Scientist: The starting design is a nanobody against a helix-turn-helix transcriptional regulator from Streptomyces.

Target: MPPVRTSNNRTLRDIAGEAREVIERGVEDPDISPVLIARTLGISVRTLHRSFSTTGESVMALVRRRRLQKAHEDLVQSGDIAKVSEIAARWLFSDASHFIRNFKSIYGATPAAYLRSLKNTRDS

Starting nanobody: QVQLVESGGGLVQSGDSLRLSCTASGRTSGIAYMGWYRQAPGKRRELVADIDTDGSTGYADSVKGRFTISRDNTKDTVYLQMNSLKPEDTAVYYCNAFDAEDEVYYWGKGTQVTVSS

In silico complex, binder last:
């Protein structure tokens, strides 16, 4: 059932906010998709994509960014570069190389270099 | 990589019509919908109209009945027919496309529409 159209209570900004909440709850779900998110919100996939058009990233780009942030938290908490492949798999990156590229894009260094920087700072 | 090029903007009088066009070039096979947004000075960019590959359209309430969006999928081109223009329609009009395969939004550089009273 679409939102009540006569009242126009549900803006594209409202929908984007609702979608972010669904994504946060489902970030570990390997089956999360625009279709699943739209169904959860009772809207069309088209409406979902429209709600993200001015935010600077797509729905699935947000899912991937949230997963990268979770992987970053796991990496920092473990402090162990040997865990990179395990962490990438947990957060559903297709392979370690894809994870490393995305991590470097956001955090400015590879996971290995990032951890060394943190360890040197804390140990000094 | 997709580029969007708009044309058809200009200065017109209240009550006049304009037709905007936008052509997508590059790898366009993944484009799921195209549309038009507009931004007046000091305001947020807002949806005007969009159209998907099966021809389903959406319009902002402020333009319903006056504007018509259409799409020629064989040319990767969308058109916005703007009738009964009002000074409130004055804005930069941006073409927008969403590529569902790459999950990327593309934007044109915009075309100015100015409606004098």

How does it sit?

Colleague: Structures and binding outcomes here are all computed, never measured. Numbering runs sequentially along each chain, not by an antibody scheme. The binder's CDR2 faces the target's helical R46 and R50, Y33 in CDR1 lies against target H49 and R50, and CDR3 reaches from target H49 to R64. Framework Y37 and W107 cover the target's S53 and T54, while framework R44 sits near a like charge, target R13.

Scientist: The first candidate changes the binder's Y to S at position 33 and Y to H at position 105. Y33 also hydrogen-bonds to the target's R50 backbone. Y105, in CDR3, bonds to the target's H49 backbone and rests on H49, F52, S53 and S58. Would ordering this give me a better binder?

Colleague: No, a far worse one is predicted, with no reliable pose. Shrinking both tyrosines probably removes too much contact surface, though their effects can't be separated.

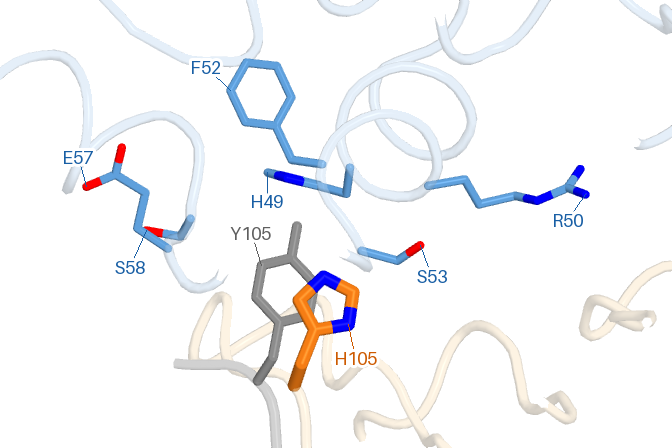
Y to H at position 105 near target H49, F52 and S53, with the old side chain gray, the new one orange and target residues blue. In every panel, a dashed line is a polar contact in that particular model; the text counts only contacts that most of the models share.

Scientist: The binder's D50, in CDR2, forms salt bridges with target R46 and R50. Would D to T at position 50 hurt how it sticks?

Colleague: Yes, it's predicted to hurt badly, and no convincing pose emerges. Threonine presumably leaves those arginines short of a countercharge.

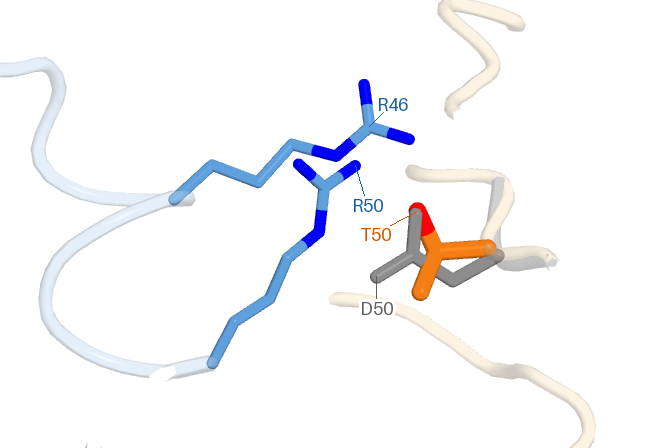
D to T at position 50 near target R46 and R50, with the variant laid onto the earlier pose.

Scientist: Is G to Y at position 58, with Y to F at position 105, worth pursuing? The binder's G58, in CDR2, only grazes target R46, and Y105 bonds to the target's H49 backbone.

Colleague: No, it's predicted to bind worse, and its placement is uncertain. A ring at 58 may crowd the site, or the hydroxyl at 105 may be missed.

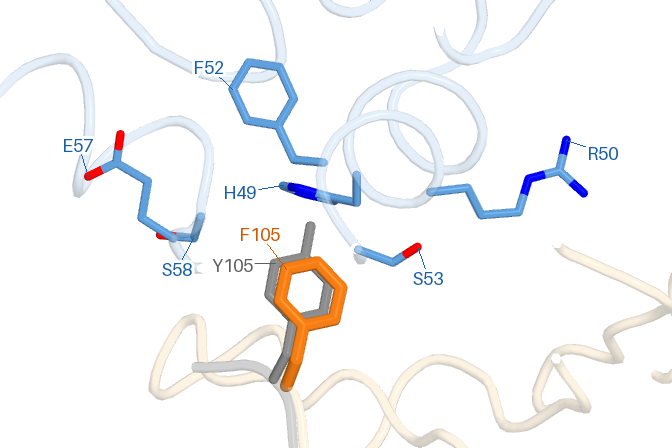
Y to F at position 105 near target H49, F52 and S53.

Scientist: How would D to F at position 52, again with Y to F at position 105, change engagement? The binder's D52, in CDR2, pairs with target R46, while Y105 lies against H49.

Colleague: It weakens predicted engagement greatly, leaving no dependable pose. A charge and a hydroxyl disappear together, so either could be responsible.

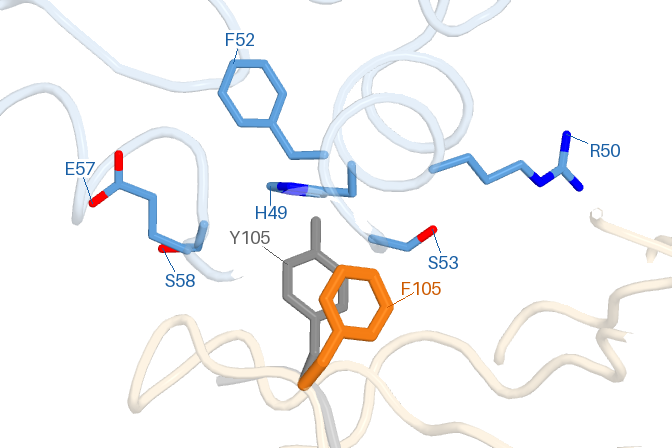
Y to F at position 105 near target H49, F52 and S53, with the variant laid onto the earlier pose.

Scientist: What's D to F at position 52 likely to do alone, in place of that salt bridge to R46?

Colleague: Likely diminish binding sharply, again without a trustworthy pose. This mutation is enough for a large loss, probably because it puts a bulky, uncharged ring beside an arginine.

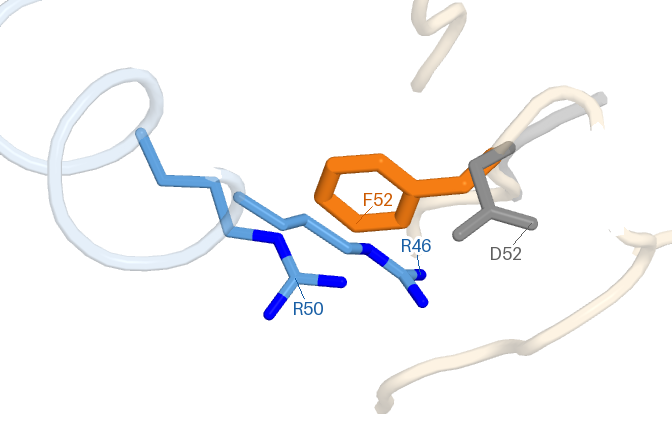
D to F at position 52 near target R46 and R50, with the variant laid onto the earlier pose.

Scientist: Back to the acid pairing with target R46 and R50. Does D to E at position 50 bind more tightly than the baseline?

Colleague: No, predicted binding is far weaker, and the pose is unresolved. The charge survives, so I suspect the extra methylene fits poorly.

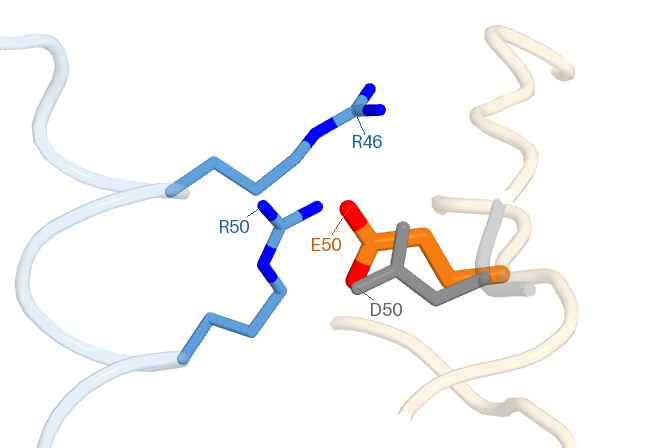
D to E at position 50 near target R46 and R50.

Scientist: In CDR2, the binder's S56 bonds through its backbone to target R46, and T57 just brushes that arginine. Would S to N at position 56 plus T to A at position 57 give me a better binder?

Colleague: Yes, a better one is predicted, and it becomes the baseline. Both positions keep much the same contacts. Elsewhere, the binder's E103 trades its salt bridge with target R64 for a hydrogen bond to the M60 backbone, and D50 stops nestling against R50. None of that clearly explains the gain or singles out either mutation.

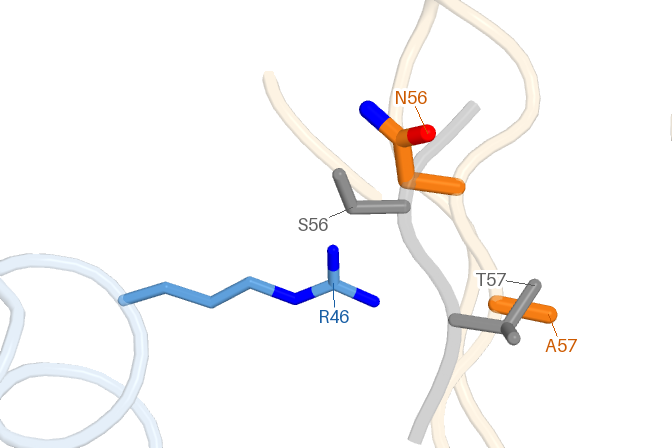
S to N at position 56 and T to A at position 57 near target R46.

Scientist: Would D to N at position 52, the acid paired with target R46, hurt binding?

Colleague: Yes, it's predicted to hurt. N52 hardly reaches R46, and the binder's E103 loses its bond to M60. Asparagine is about aspartate's size, which suggests the charge itself matters.

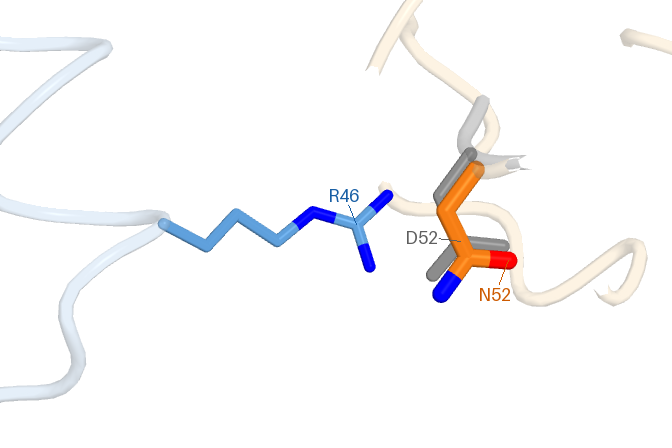
D to N at position 52 near target R46.

Scientist: In this baseline, the binder's Y33 rests on target R46 and H49. Is Y to F at position 33 worth pursuing?

Colleague: Yes, it's predicted to bind better, so it carries forward. F33 keeps those contacts and adds R50. The binder's L47 reaches target L12, D50 settles against R50 again, and E103 regains R64 while giving up backbone hydrogen bonds with S58 and M60. The tyrosine had already lost its hydrogen bond, so a plain ring may simply fit more snugly.

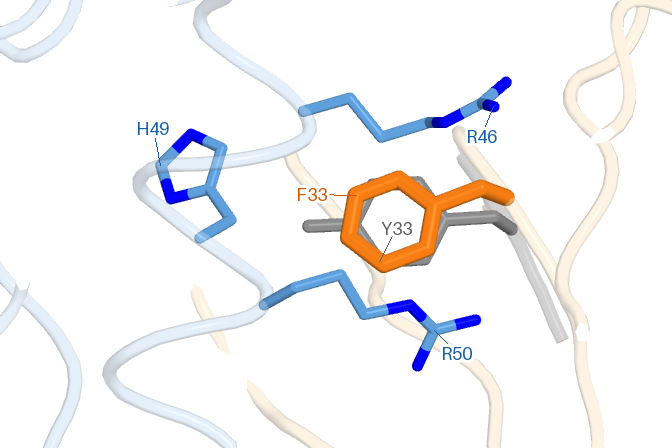
Y to F at position 33 near target R46, H49 and R50.

Scientist: How would Y to H at position 105 alone change engagement? The tyrosine still spans target H49, F52, S53 and S58.

Colleague: It weakens engagement in the prediction. H105 keeps the bond to the H49 backbone but lies against only S53, and the binder's E103 lets go of R64. The smaller ring apparently covers too little of this patch.

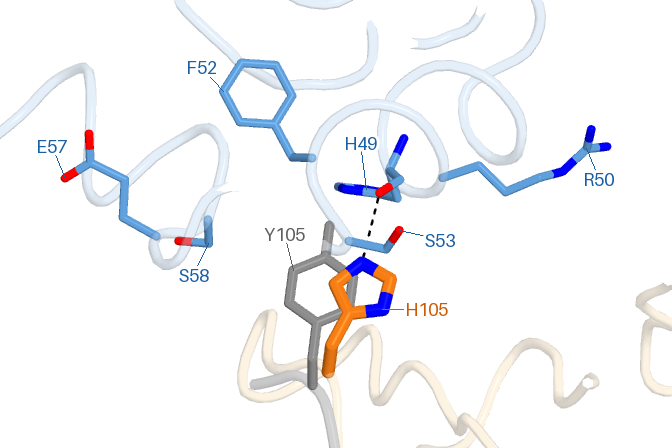
Y to H at position 105 near target H49, F52, S53 and S58.

Scientist: What are F to N at position 33 and N to G at position 56 likely to do? F33 covers target R46, H49 and R50, and N56's backbone bonds to R46.

Colleague: Likely diminish binding greatly, with no credible pose. Losing the ring could cost packing, and glycine could loosen CDR2, but neither is isolated.

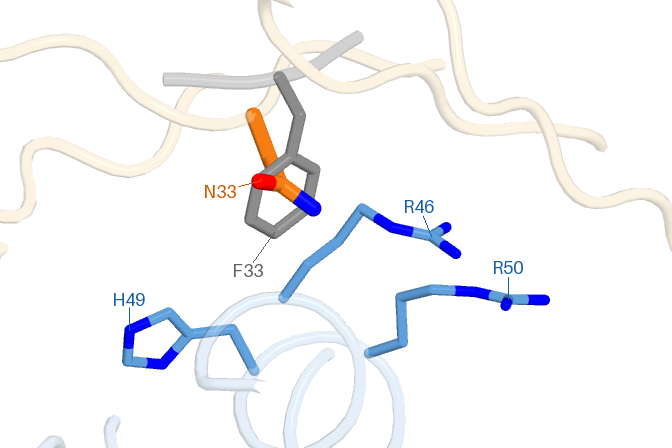
F to N at position 33 near target R46, H49 and R50.

Scientist: The binder's G35, in CDR1, skims target R50, and N56 has that backbone bond to R46. With G to Q at position 35 and N to D at position 56, does it bind more tightly?

Colleague: No, predicted binding is far weaker, and no clear pose forms. Glutamine may lack room where glycine sat, though the new acid could also be at fault.

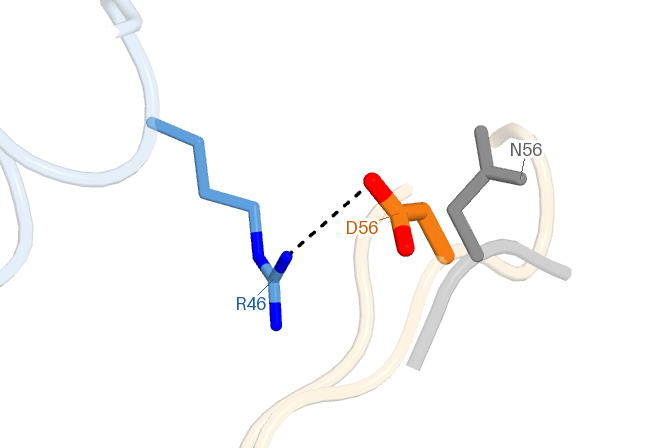
N to D at position 56 near target R46.

Scientist: Would ordering Y to Q at position 105, replacing the ring across target H49, F52, S53 and S58, give me a better binder?

Colleague: No, a far worse one is expected, without a settled pose. Glutamine can hydrogen-bond, but probably can't stand in for a broad, flat surface.

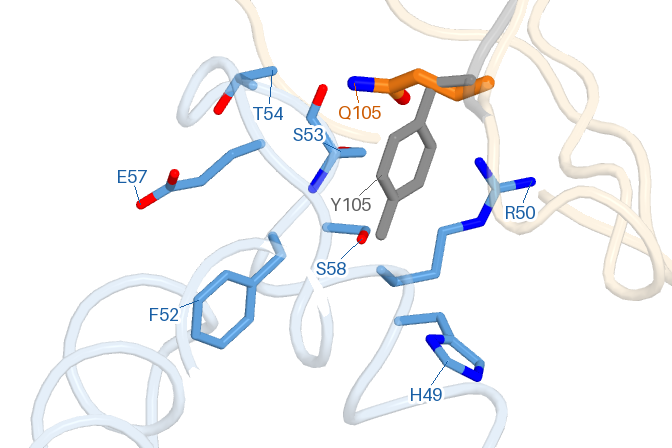
Y to Q at position 105 near target H49, F52 and S53, with the variant laid onto the earlier pose.

Scientist: The binder's D50 still bridges target R46 and R50. Would D to E at position 50 hurt in the present baseline?

Colleague: Yes, it's predicted to hurt, though less severely than before. E50 keeps both salt bridges and presses against both arginines, so the contacts don't explain the loss. The longer chain may be strained.

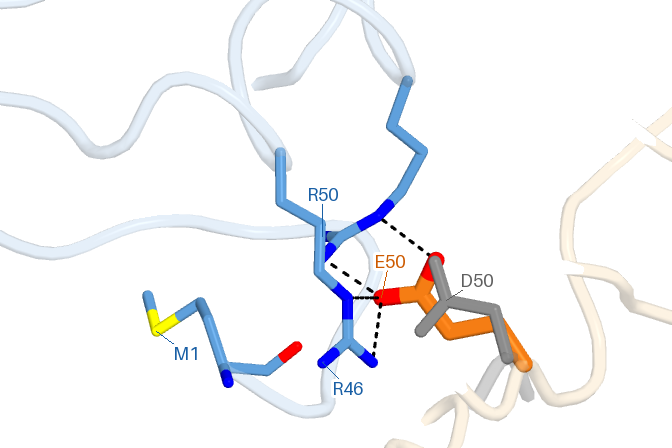
D to E at position 50 near target R46 and R50.

Scientist: Is E to Q at position 103 with Y to L at position 105 worth pursuing? The binder's E103, in CDR3, hydrogen-bonds to target S58, lies on M60 and pairs with R64. Y105 covers H49 and its neighbors.

Colleague: No, it's predicted to bind worse, and the pose moves. Q103 now meets the target's S33, P34 and V35, L105 retains only H49, and the binder's F33 leaves R50. Removing the charge and the ring together may unmoor CDR3.

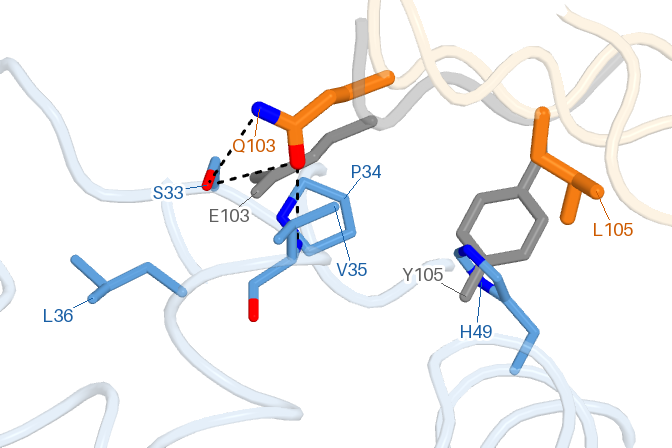
E to Q at position 103 and Y to L at position 105 near target S33, P34, V35 and H49, with the old binder laid onto the new pose.

Scientist: How would G to D at position 58 with E to D at position 103 change engagement? The binder's G58 is at the fringe of target R46, and E103 contacts target S58, M60 and R64.

Colleague: It strengthens predicted engagement, making this the baseline. D58 forms salt bridges with R46 and R50, while D103 keeps target S58 and R64 but loses M60. The binder's D52 moves against R46, and F33 and D50 ease off R50. The added charge is a plausible cause, but the mutations share the credit.

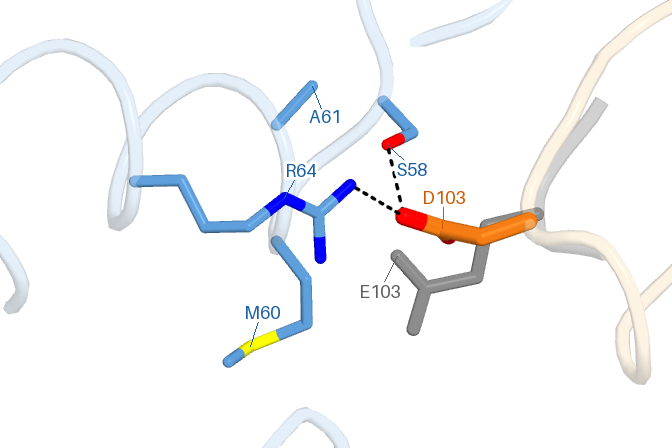
E to D at position 103 near target S58, M60 and R64.

Scientist: With D58 alongside it, the binder's D50 still pairs with target R46 and R50. What's D to T at position 50 likely to do now?

Colleague: Likely diminish binding sharply. T50 touches R50 but forms no salt bridge, and the binder's D52 no longer lies against R46. D58 apparently can't substitute for this acid.

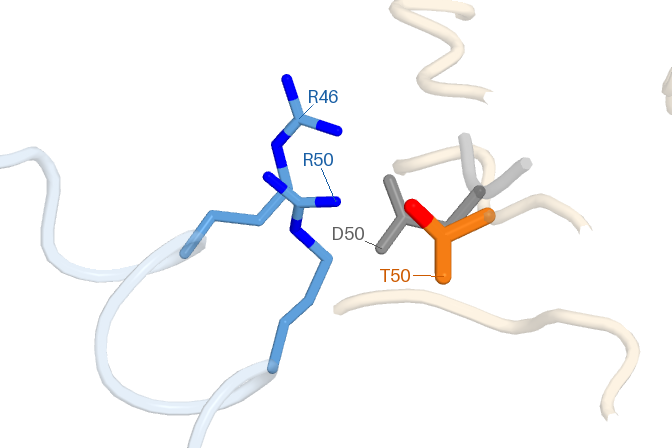
D to T at position 50 near target R46 and R50.

Scientist: Which design is best overall?

Colleague: The one carrying F33, N56, A57, D58 and D103. It's predicted to bind far better than the start, with moderate confidence in the interface.

Final nanobody: QVQLVESGGGLVQSGDSLRLSCTASGRTSGIAFMGWYRQAPGKRRELVADIDTDGNADYADSVKGRFTISRDNTKDTVYLQMNSLKPEDTAVYYCNAFDAEDDVYYWGKGTQVTVSS

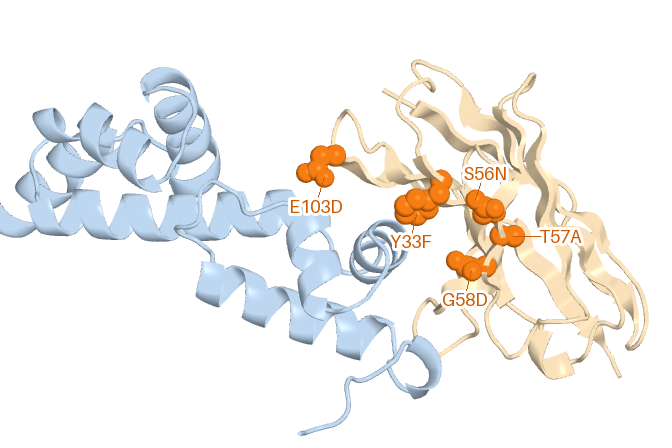
The final complex, with the target pale blue, the binder pale orange and side chains that differ from the start as orange spheres.

Scientist: So what does this target want from a binder?

Colleague: The predictions favor aspartates around its R46 and R50. Binder position 50 seems to need both that charge and that length, 52 prefers its acid, and D58 joins them in the best design. They also favor phenylalanine at binder position 33 against target R46 and H49, and tyrosine at 105 across target H49, F52, S53 and S58. An acid at 103 suits target R64, though it never changes alone, and N56 and A57 are supported only as a pair.

The predictions argue against neutralizing 50 or 52, lengthening 50, or replacing Y105 with histidine or glutamine. Small polar residues at 33 and larger ones like glutamine at 35 or tyrosine at 58 also look risky, but that evidence comes only from combined mutations.